# Side-chain changes in a nanobody against myotubularin-related protein 9

The starting design is a nanobody (VHH) modelled against a portion of myotubularin-related protein 9. All structures and binding effects described here come from computation, not experiment. Residues are numbered sequentially along each chain, without an antibody numbering scheme.

Target sequence: MEFAELIKTPRVDGVVLHRPFLPTVEGTLCLTGHHLILSSRQDNTEELWLLHSNIDSIEKRFVGSLGSIIVKCKDLRVIQLDIPGMDECLNIASSIEVKASAPDLHHDP

Starting binder: QVQLQESGGGLVQAGGSLRLSCAASGSTISGNVITWYRQAPGKQREWVATMSMSGRTVYASSVEGRFTLSRDNAKNTVYLQMNSLKPEDTAVYYCNLHVDRYEYWGQGTQVTVSS

The predicted pose of the binder on its target:
Amino acid sequence: MEFAELIKTPRVDGVVLHRPFLPTVEGTLCLTGHHLILSSRQDNTEELWLLHSNIDSIEKRFVGSLGSIIVKCKDLRVIQLDIPGMDECLNIASSIEVKASAPDLHHDP
Amino acid sequence: QVQLQESGGGLVQAGGSLRLSCAASGSTISGNVITWYRQAPGKQREWVATMSMSGRTVYASSVEGRFTLSRDNAKNTVYLQMNSLKPEDTAVYYCNLHVDRYEYWGQGTQVTVSS
Repeated sequence: MEFAELIKTPRVDGVVLHRPFLPTVEGTLCLTGHHLILSSRQDNTEELWLLHSNIDSIEKRFVGSLGSIIVKCKDLRVIQLDIPGMDECLNIASSIEVKASAPDLHHDP
Repeated sequence: QVQLQESGGGLVQAGGSLRLSCAASGSTISGNVITWYRQAPGKQREWVATMSMSGRTVYASSVEGRFTLSRDNAKNTVYLQMNSLKPEDTAVYYCNLHVDRYEYWGQGTQVTVSS
């Protein structure tokens, strides 16, 4: 079998995006090497594209089994991702922290 | 088992065009995230373009307006049309596919742009 790199939580369905003064968006979250992408299954909804290098910090919050990640961006945007499942939330947060802190990011064009 | 095969690279003069292909087997490209990266000798791997799960595309500033990412779902293939090529575009180009909990890489295809 051809070997592929396992990424702990590269893709999660059922994620709810909160942005100030905007309607929530439910969709699939995917973390690529350079972007955090959230795409809705509904035809008429916006798609979030966020560079890992634009992430300043994250904050995790848990209420029962619901996990949330507050993402603070270098351009001062703040968003919230509600992730179904505590394990999935922790894995996504860890992946964001690794990608945002990678030494190569400050040298990329 | 998912496999990616890049093709379409070669030698071309500055100002010329090439179309790269990334053919996938073992999974569909529709509904999944496809990314092209490139790496020149002695440099770090550089992001080039991404097609999202919904089919929207985003490009690195160094290639925007010159490169176009598209797909043919019937052939399960993604294309990178590269126009107005510059010597700075010389690199090995890699296709990347995110499916479920895995990312898959092709072996790369060499693009060489002579001045």

The binder's CDR2 lies across target strands: T50, S52 and V58 rest against the target's W49, while S52 and S54 hydrogen-bond to its E47. The binder's M53 covers the target's R11, T28, C30, I37 and S39. CDR1 meets the target's R11, C30 and T32, CDR3 follows its N-terminal stretch, and framework residue W47 leans on its H34 and H35.

Each design is made from, and compared with, the best one so far, called the template. Changes always refer to the binder.

## V58E + Y102E

Problem: Where does V58E + Y102E land relative to the template?

Solution: On par, by prediction. In CDR2, E58 lies against the target's W49 as valine does. In CDR3, E102 gives up tyrosine's contact with the target's L6 and only grazes P10. The pose shifts, with gains elsewhere that may offset the losses. The template stays.

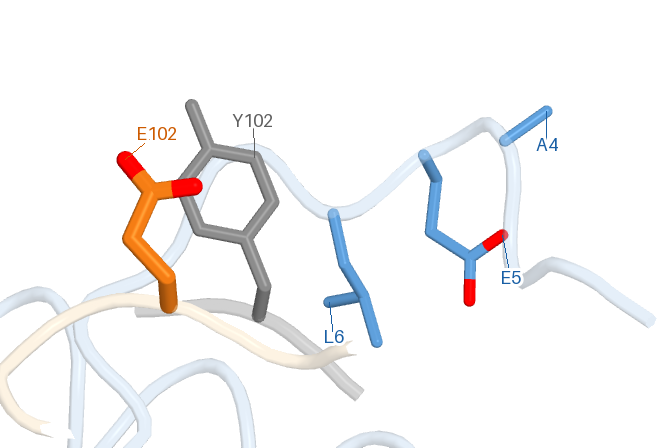
Y102E near the target's A4, E5 and L6, with the old side chain gray, the new one orange and target residues blue. Throughout, dashed lines are the polar contacts of just the one model drawn; some don't hold up in repeat predictions, and the text doesn't count them.

## S52P

Problem: Would S52P help or hurt the interaction with the target?

Solution: Hurt badly, the prediction says. Serine in this CDR2 position hydrogen-bonds to the target's E47 and touches W49, whereas the proline design has no reliable placement. Proline's ring may crowd the site or distort the loop.

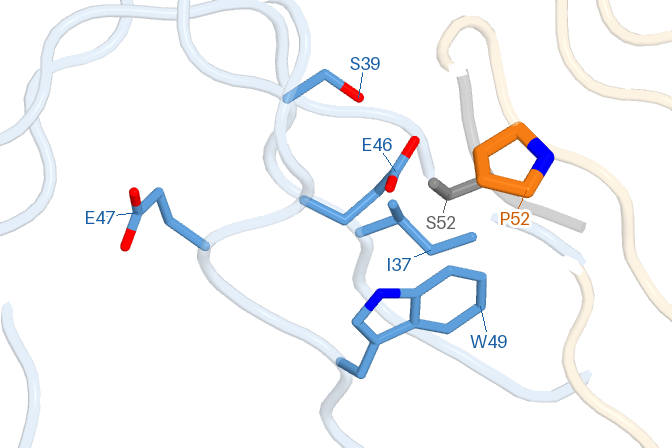
S52P beside the target's I37, S39, E46, E47 and W49.

## T50L + V58M

Problem: Does T50L + V58M make this a weaker binder?

Solution: Yes, it is predicted to be much weaker. Both original CDR2 residues rest on the target's W49, and with the replacements no trustworthy complex emerges. Longer side chains might overfill the space around the tryptophan, but neither change can be blamed individually.

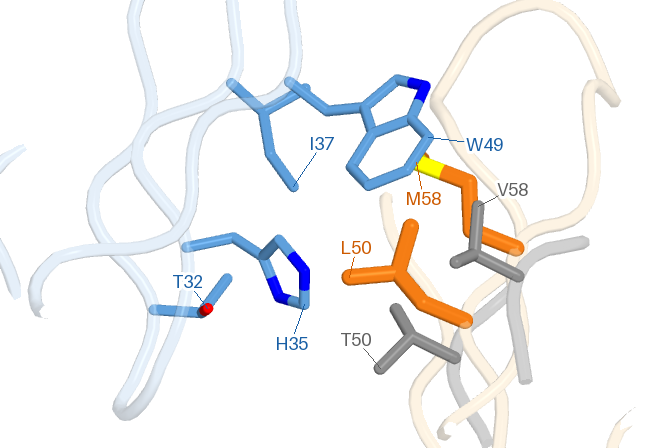
T50L + V58M with the target's T32, H35, I37 and W49.

## S52K

Problem: Evaluate S52K: better binder, worse binder, or equivalent?

Solution: A far worse binder, as modelled. Lysine could in principle pair with the target's E47, serine's hydrogen-bond partner, yet the binding mode becomes uncertain. The space beside the target's W49 may be too tight for it.

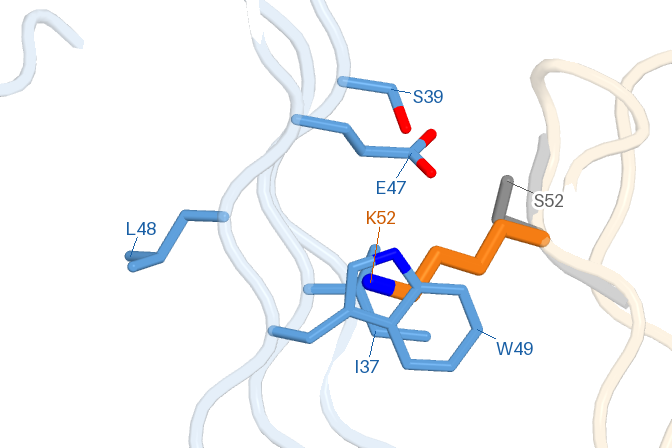
S52K laid onto the template's pose, near the target's I37, S39, E47, L48 and W49.

## V58A

Problem: Suppose V58A were introduced. What would happen to binding?

Solution: Little change is expected. Alanine still reaches the target's W49, which suggests that valine's branches are dispensable. The template keeps V58.

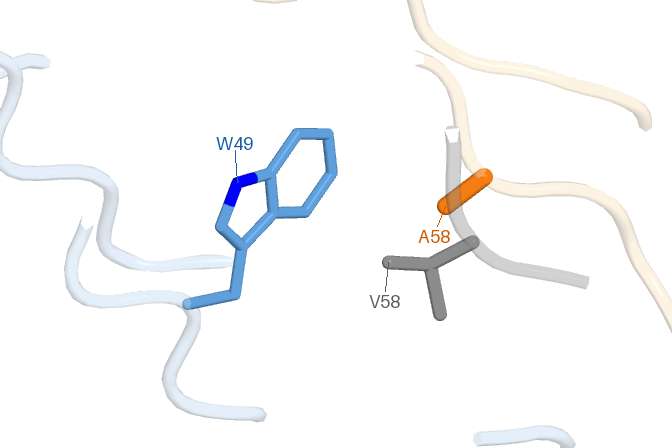
V58A next to the target's W49.

## S52T + E103D

Problem: Where does S52T + E103D land relative to the template?

Solution: Far below it in the prediction, with no dependable pose. In the template, S52 engages the target's E47 and W49, while E103 in CDR3 touches its I7 and shares a backbone hydrogen bond with E5, despite their like charges. Threonine's extra methyl could crowd position 52, but the shorter aspartate could equally be responsible.

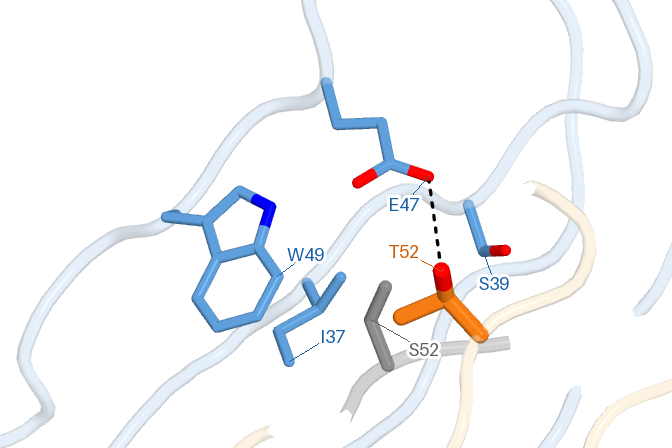
S52T among the target's I37, S39, E47 and W49.

## S52G + Y102G

Problem: Would S52G + Y102G help or hurt?

Solution: Neither, really, according to the prediction. G52 loses the hydrogen bond to the target's E47 and scarcely reaches W49, and G102 loses contact with its L6. The binder resettles, bringing its V33 against the target's I37 and its R56 against W49. Small size may therefore matter more at position 52 than the hydroxyl. The template is unchanged.

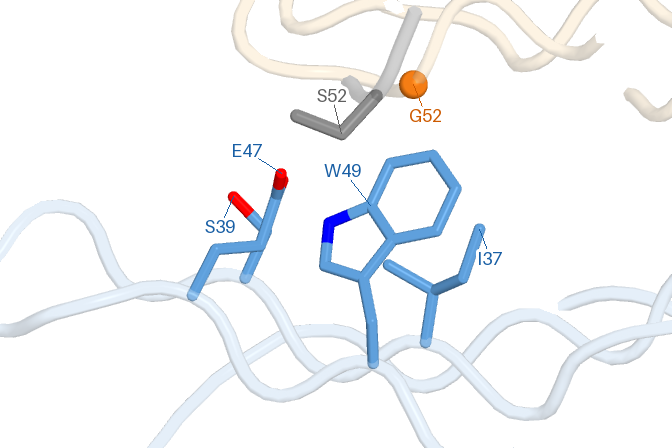
S52G with the target's I37, S39, E47 and W49.

## H98I

Problem: Does H98I make this a weaker binder?

Solution: No, a stronger one is predicted. In CDR3, histidine touches the target's C30 and T32 and hydrogen-bonds to the L31 backbone. Isoleucine instead sits against P10 and T32. The pose moves, and the binder's G31 and M53 lose the target's R11, with M53 also leaving I37. A good nonpolar fit against the proline ring plausibly outweighs these losses. This design becomes the template.

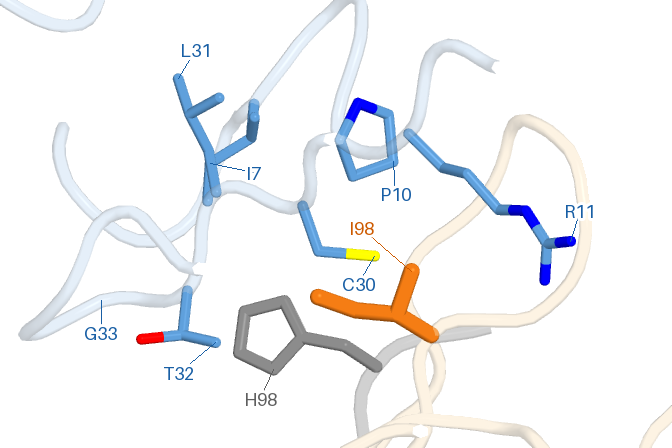
H98I amid the target's I7, P10, R11, C30, L31, T32 and G33.

## T35Y

Problem: Evaluate T35Y: better, worse, or equivalent?

Solution: Much worse in predicted binding. This CDR1 threonine only brushes the target's T32, and the tyrosine design finds no convincing placement. The gap is probably too small for an aromatic ring.

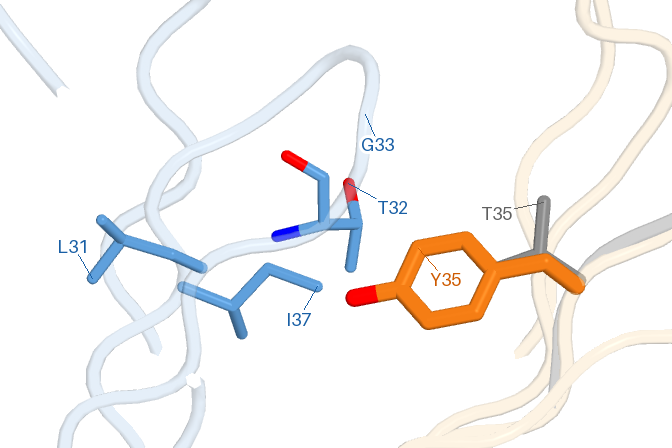
T35Y laid onto the template's pose, by the target's L31, T32, G33 and I37.

## I98L

Problem: Suppose I98L were introduced. What would happen to binding?

Solution: It is expected to weaken sharply. Leucine keeps the target's T32 but loses P10, and new contacts by the binder's R56, Y102 and E103 do not compensate. Since the two side chains are isomers, shape seems to matter here beyond hydrophobicity.

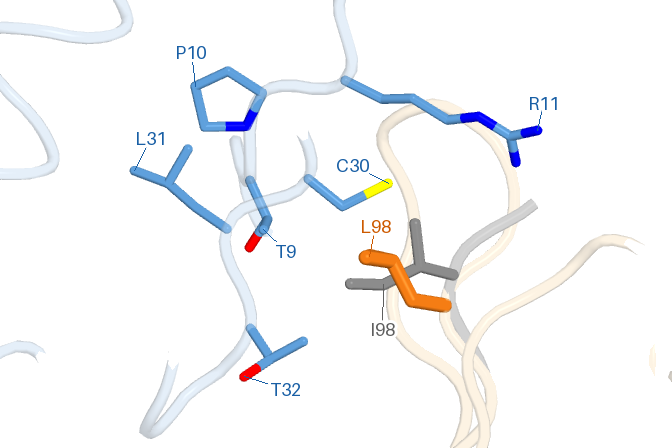
I98L near the target's T9, P10, R11, C30, L31 and T32.

## M53T

Problem: Where does M53T land relative to the template?

Solution: Below it in computed binding. Methionine extends from CDR2 over the target's T28, C30 and S39, while threonine offers only a hydrogen bond to S39. The binder's G31 regains its bond to the target's R11, but the lost nonpolar cover apparently matters more.

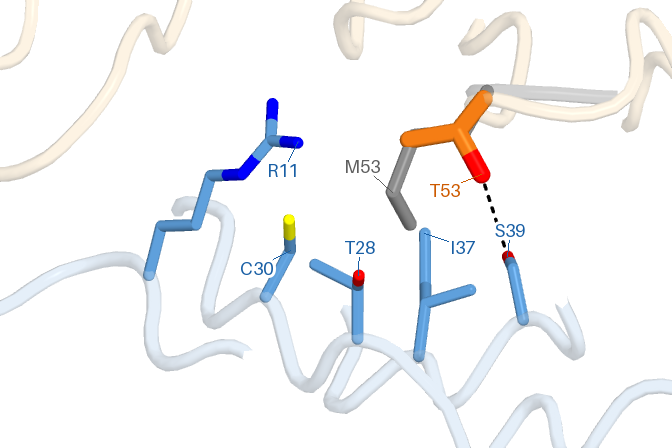
M53T facing the target's R11, T28, C30, I37 and S39.

## I98R

Problem: Would I98R help or hurt?

Solution: It is predicted to hurt greatly. Isoleucine's fit against the target's P10 and T32 gives way to a complex that cannot be modelled reliably. A long, charged side chain probably suits this compact site poorly.

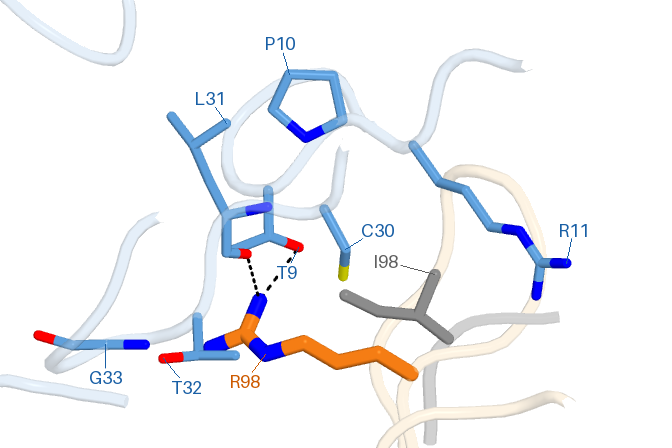
I98R with the target's T9, P10, R11, C30, L31, T32 and G33.

## D100L

Problem: Does D100L make this a weaker binder?

Solution: Yes, weaker in the model. The CDR3 aspartate is only just in reach of the target's R11, and leucine merely skims P10 and R11, though the binder's I98 gains contact with the target's C30. These contacts do not explain the drop; a lost attraction to the arginine is one possibility.

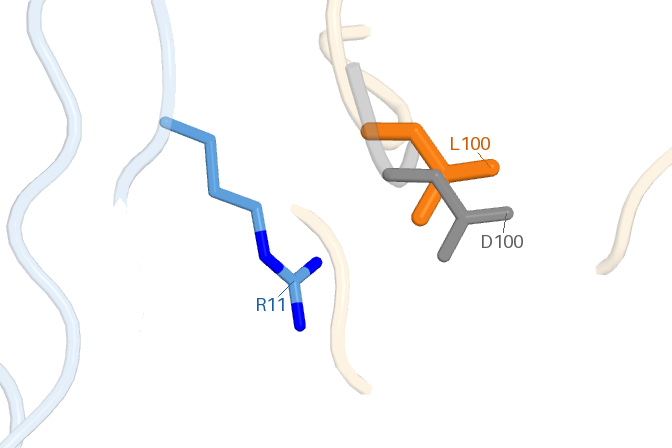
D100L beside the target's R11.

## S54T + Y102S

Problem: Evaluate S54T + Y102S: better, worse, or equivalent?

Solution: A better binder, by prediction. In CDR2, T54 still hydrogen-bonds to the target's E47, though serine's additional backbone bond is gone. In CDR3, position 102 hardly meets the target's P10 before or after. The contacts show no clear cause, and neither change is tested alone. Both enter the template.

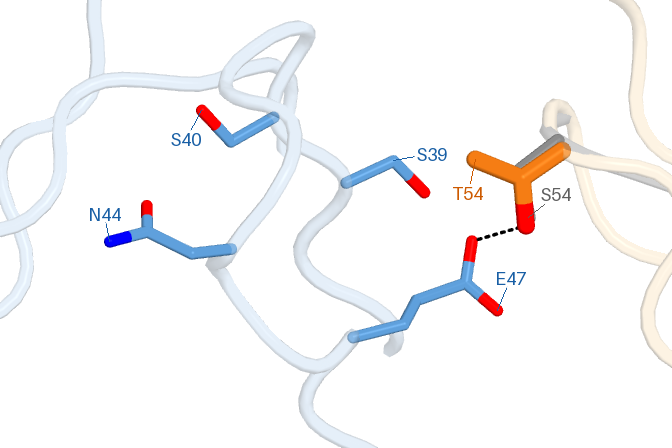
S54T near the target's S39, S40, N44 and E47.

## M53H + R101E

Problem: Suppose M53H + R101E were introduced. What would happen to binding?

Solution: The prediction is a steep decline. H53 keeps methionine's contacts with the target's T28 and S39, adds C30 and hydrogen-bonds to S39. In CDR3, R101 lies loosely near the target's K8, P10 and E88, and E101 near P10 and R11. Burying a polar ring could be costly, as could reversing a charge near E88, but the effects cannot be separated.

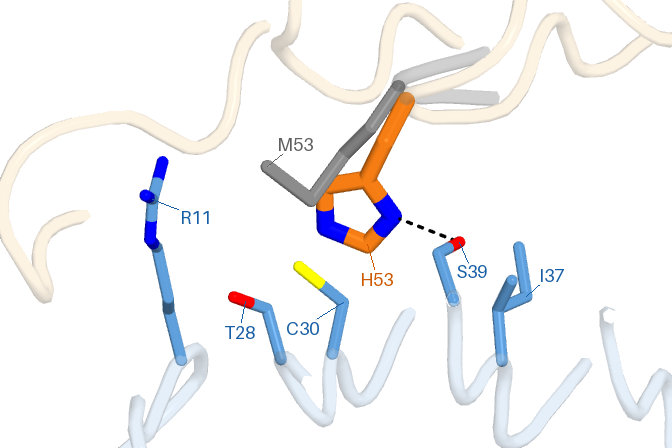
M53H against the target's R11, T28, C30, I37 and S39.

## V58K

Problem: Where does V58K land relative to the template?

Solution: Above it in predicted binding. Valine now touches the target's W49 and P109; lysine keeps only W49, while the binder's E103 gains contact with the target's I7. Alanine and glutamate (the latter alongside Y102E) also reach W49 without an advantage on the earlier template, so lysine's positive charge near the aromatic ring may contribute. The change is kept.

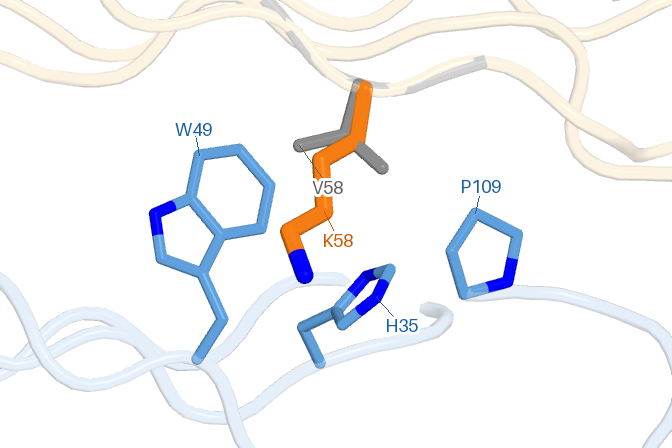
V58K with the target's H35, W49 and P109.

## The final design

The best design carries S54T + V58K + H98I + Y102S. Its predicted binding is far better than that of the starting design, and its interface is modelled with confidence.

Final binder: QVQLQESGGGLVQAGGSLRLSCAASGSTISGNVITWYRQAPGKQREWVATMSMTGRTKYASSVEGRFTLSRDNAKNTVYLQMNSLKPEDTAVYYCNLIVDRSEYWGQGTQVTVSS

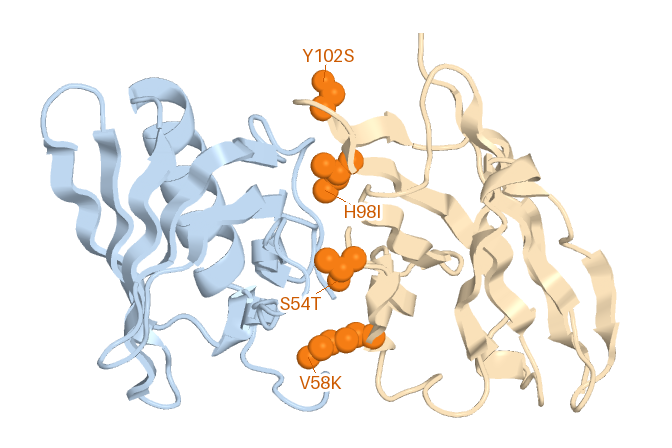
The final complex, with the target pale blue, the binder pale orange and the side chains that differ from the start as orange spheres.

## What the target wants

The predictions favor a binder that surrounds the target's W49 and E47 with CDR2. That means threonine at 50, a small residue at 52, a hydroxyl at 54 and lysine at the fairly tolerant position 58. They favor methionine at 53 over the target's T28 and S39, and isoleucine at 98 against its P10 and T32. Position 102 needs no aromatic ring.

Further support in the final model comes from the binder's N32 bonding to the target's R11, its R101 forming a salt bridge with E88, and its E103 lying along L6, I7 and P10. Framework residues Y37, R45, W47 and S61 also take part, the last two meeting the target's C-terminal tail.

The predictions disfavor proline or lysine at 52, tyrosine at 35, threonine at 53, leucine or arginine at 98 and leucine at 100. T50L + V58M, S52T + E103D and M53H + R101E are disfavored as pairs. Overall, they appear to favor side chains that fit the available space over ones that simply add bulk or a hydrogen bond.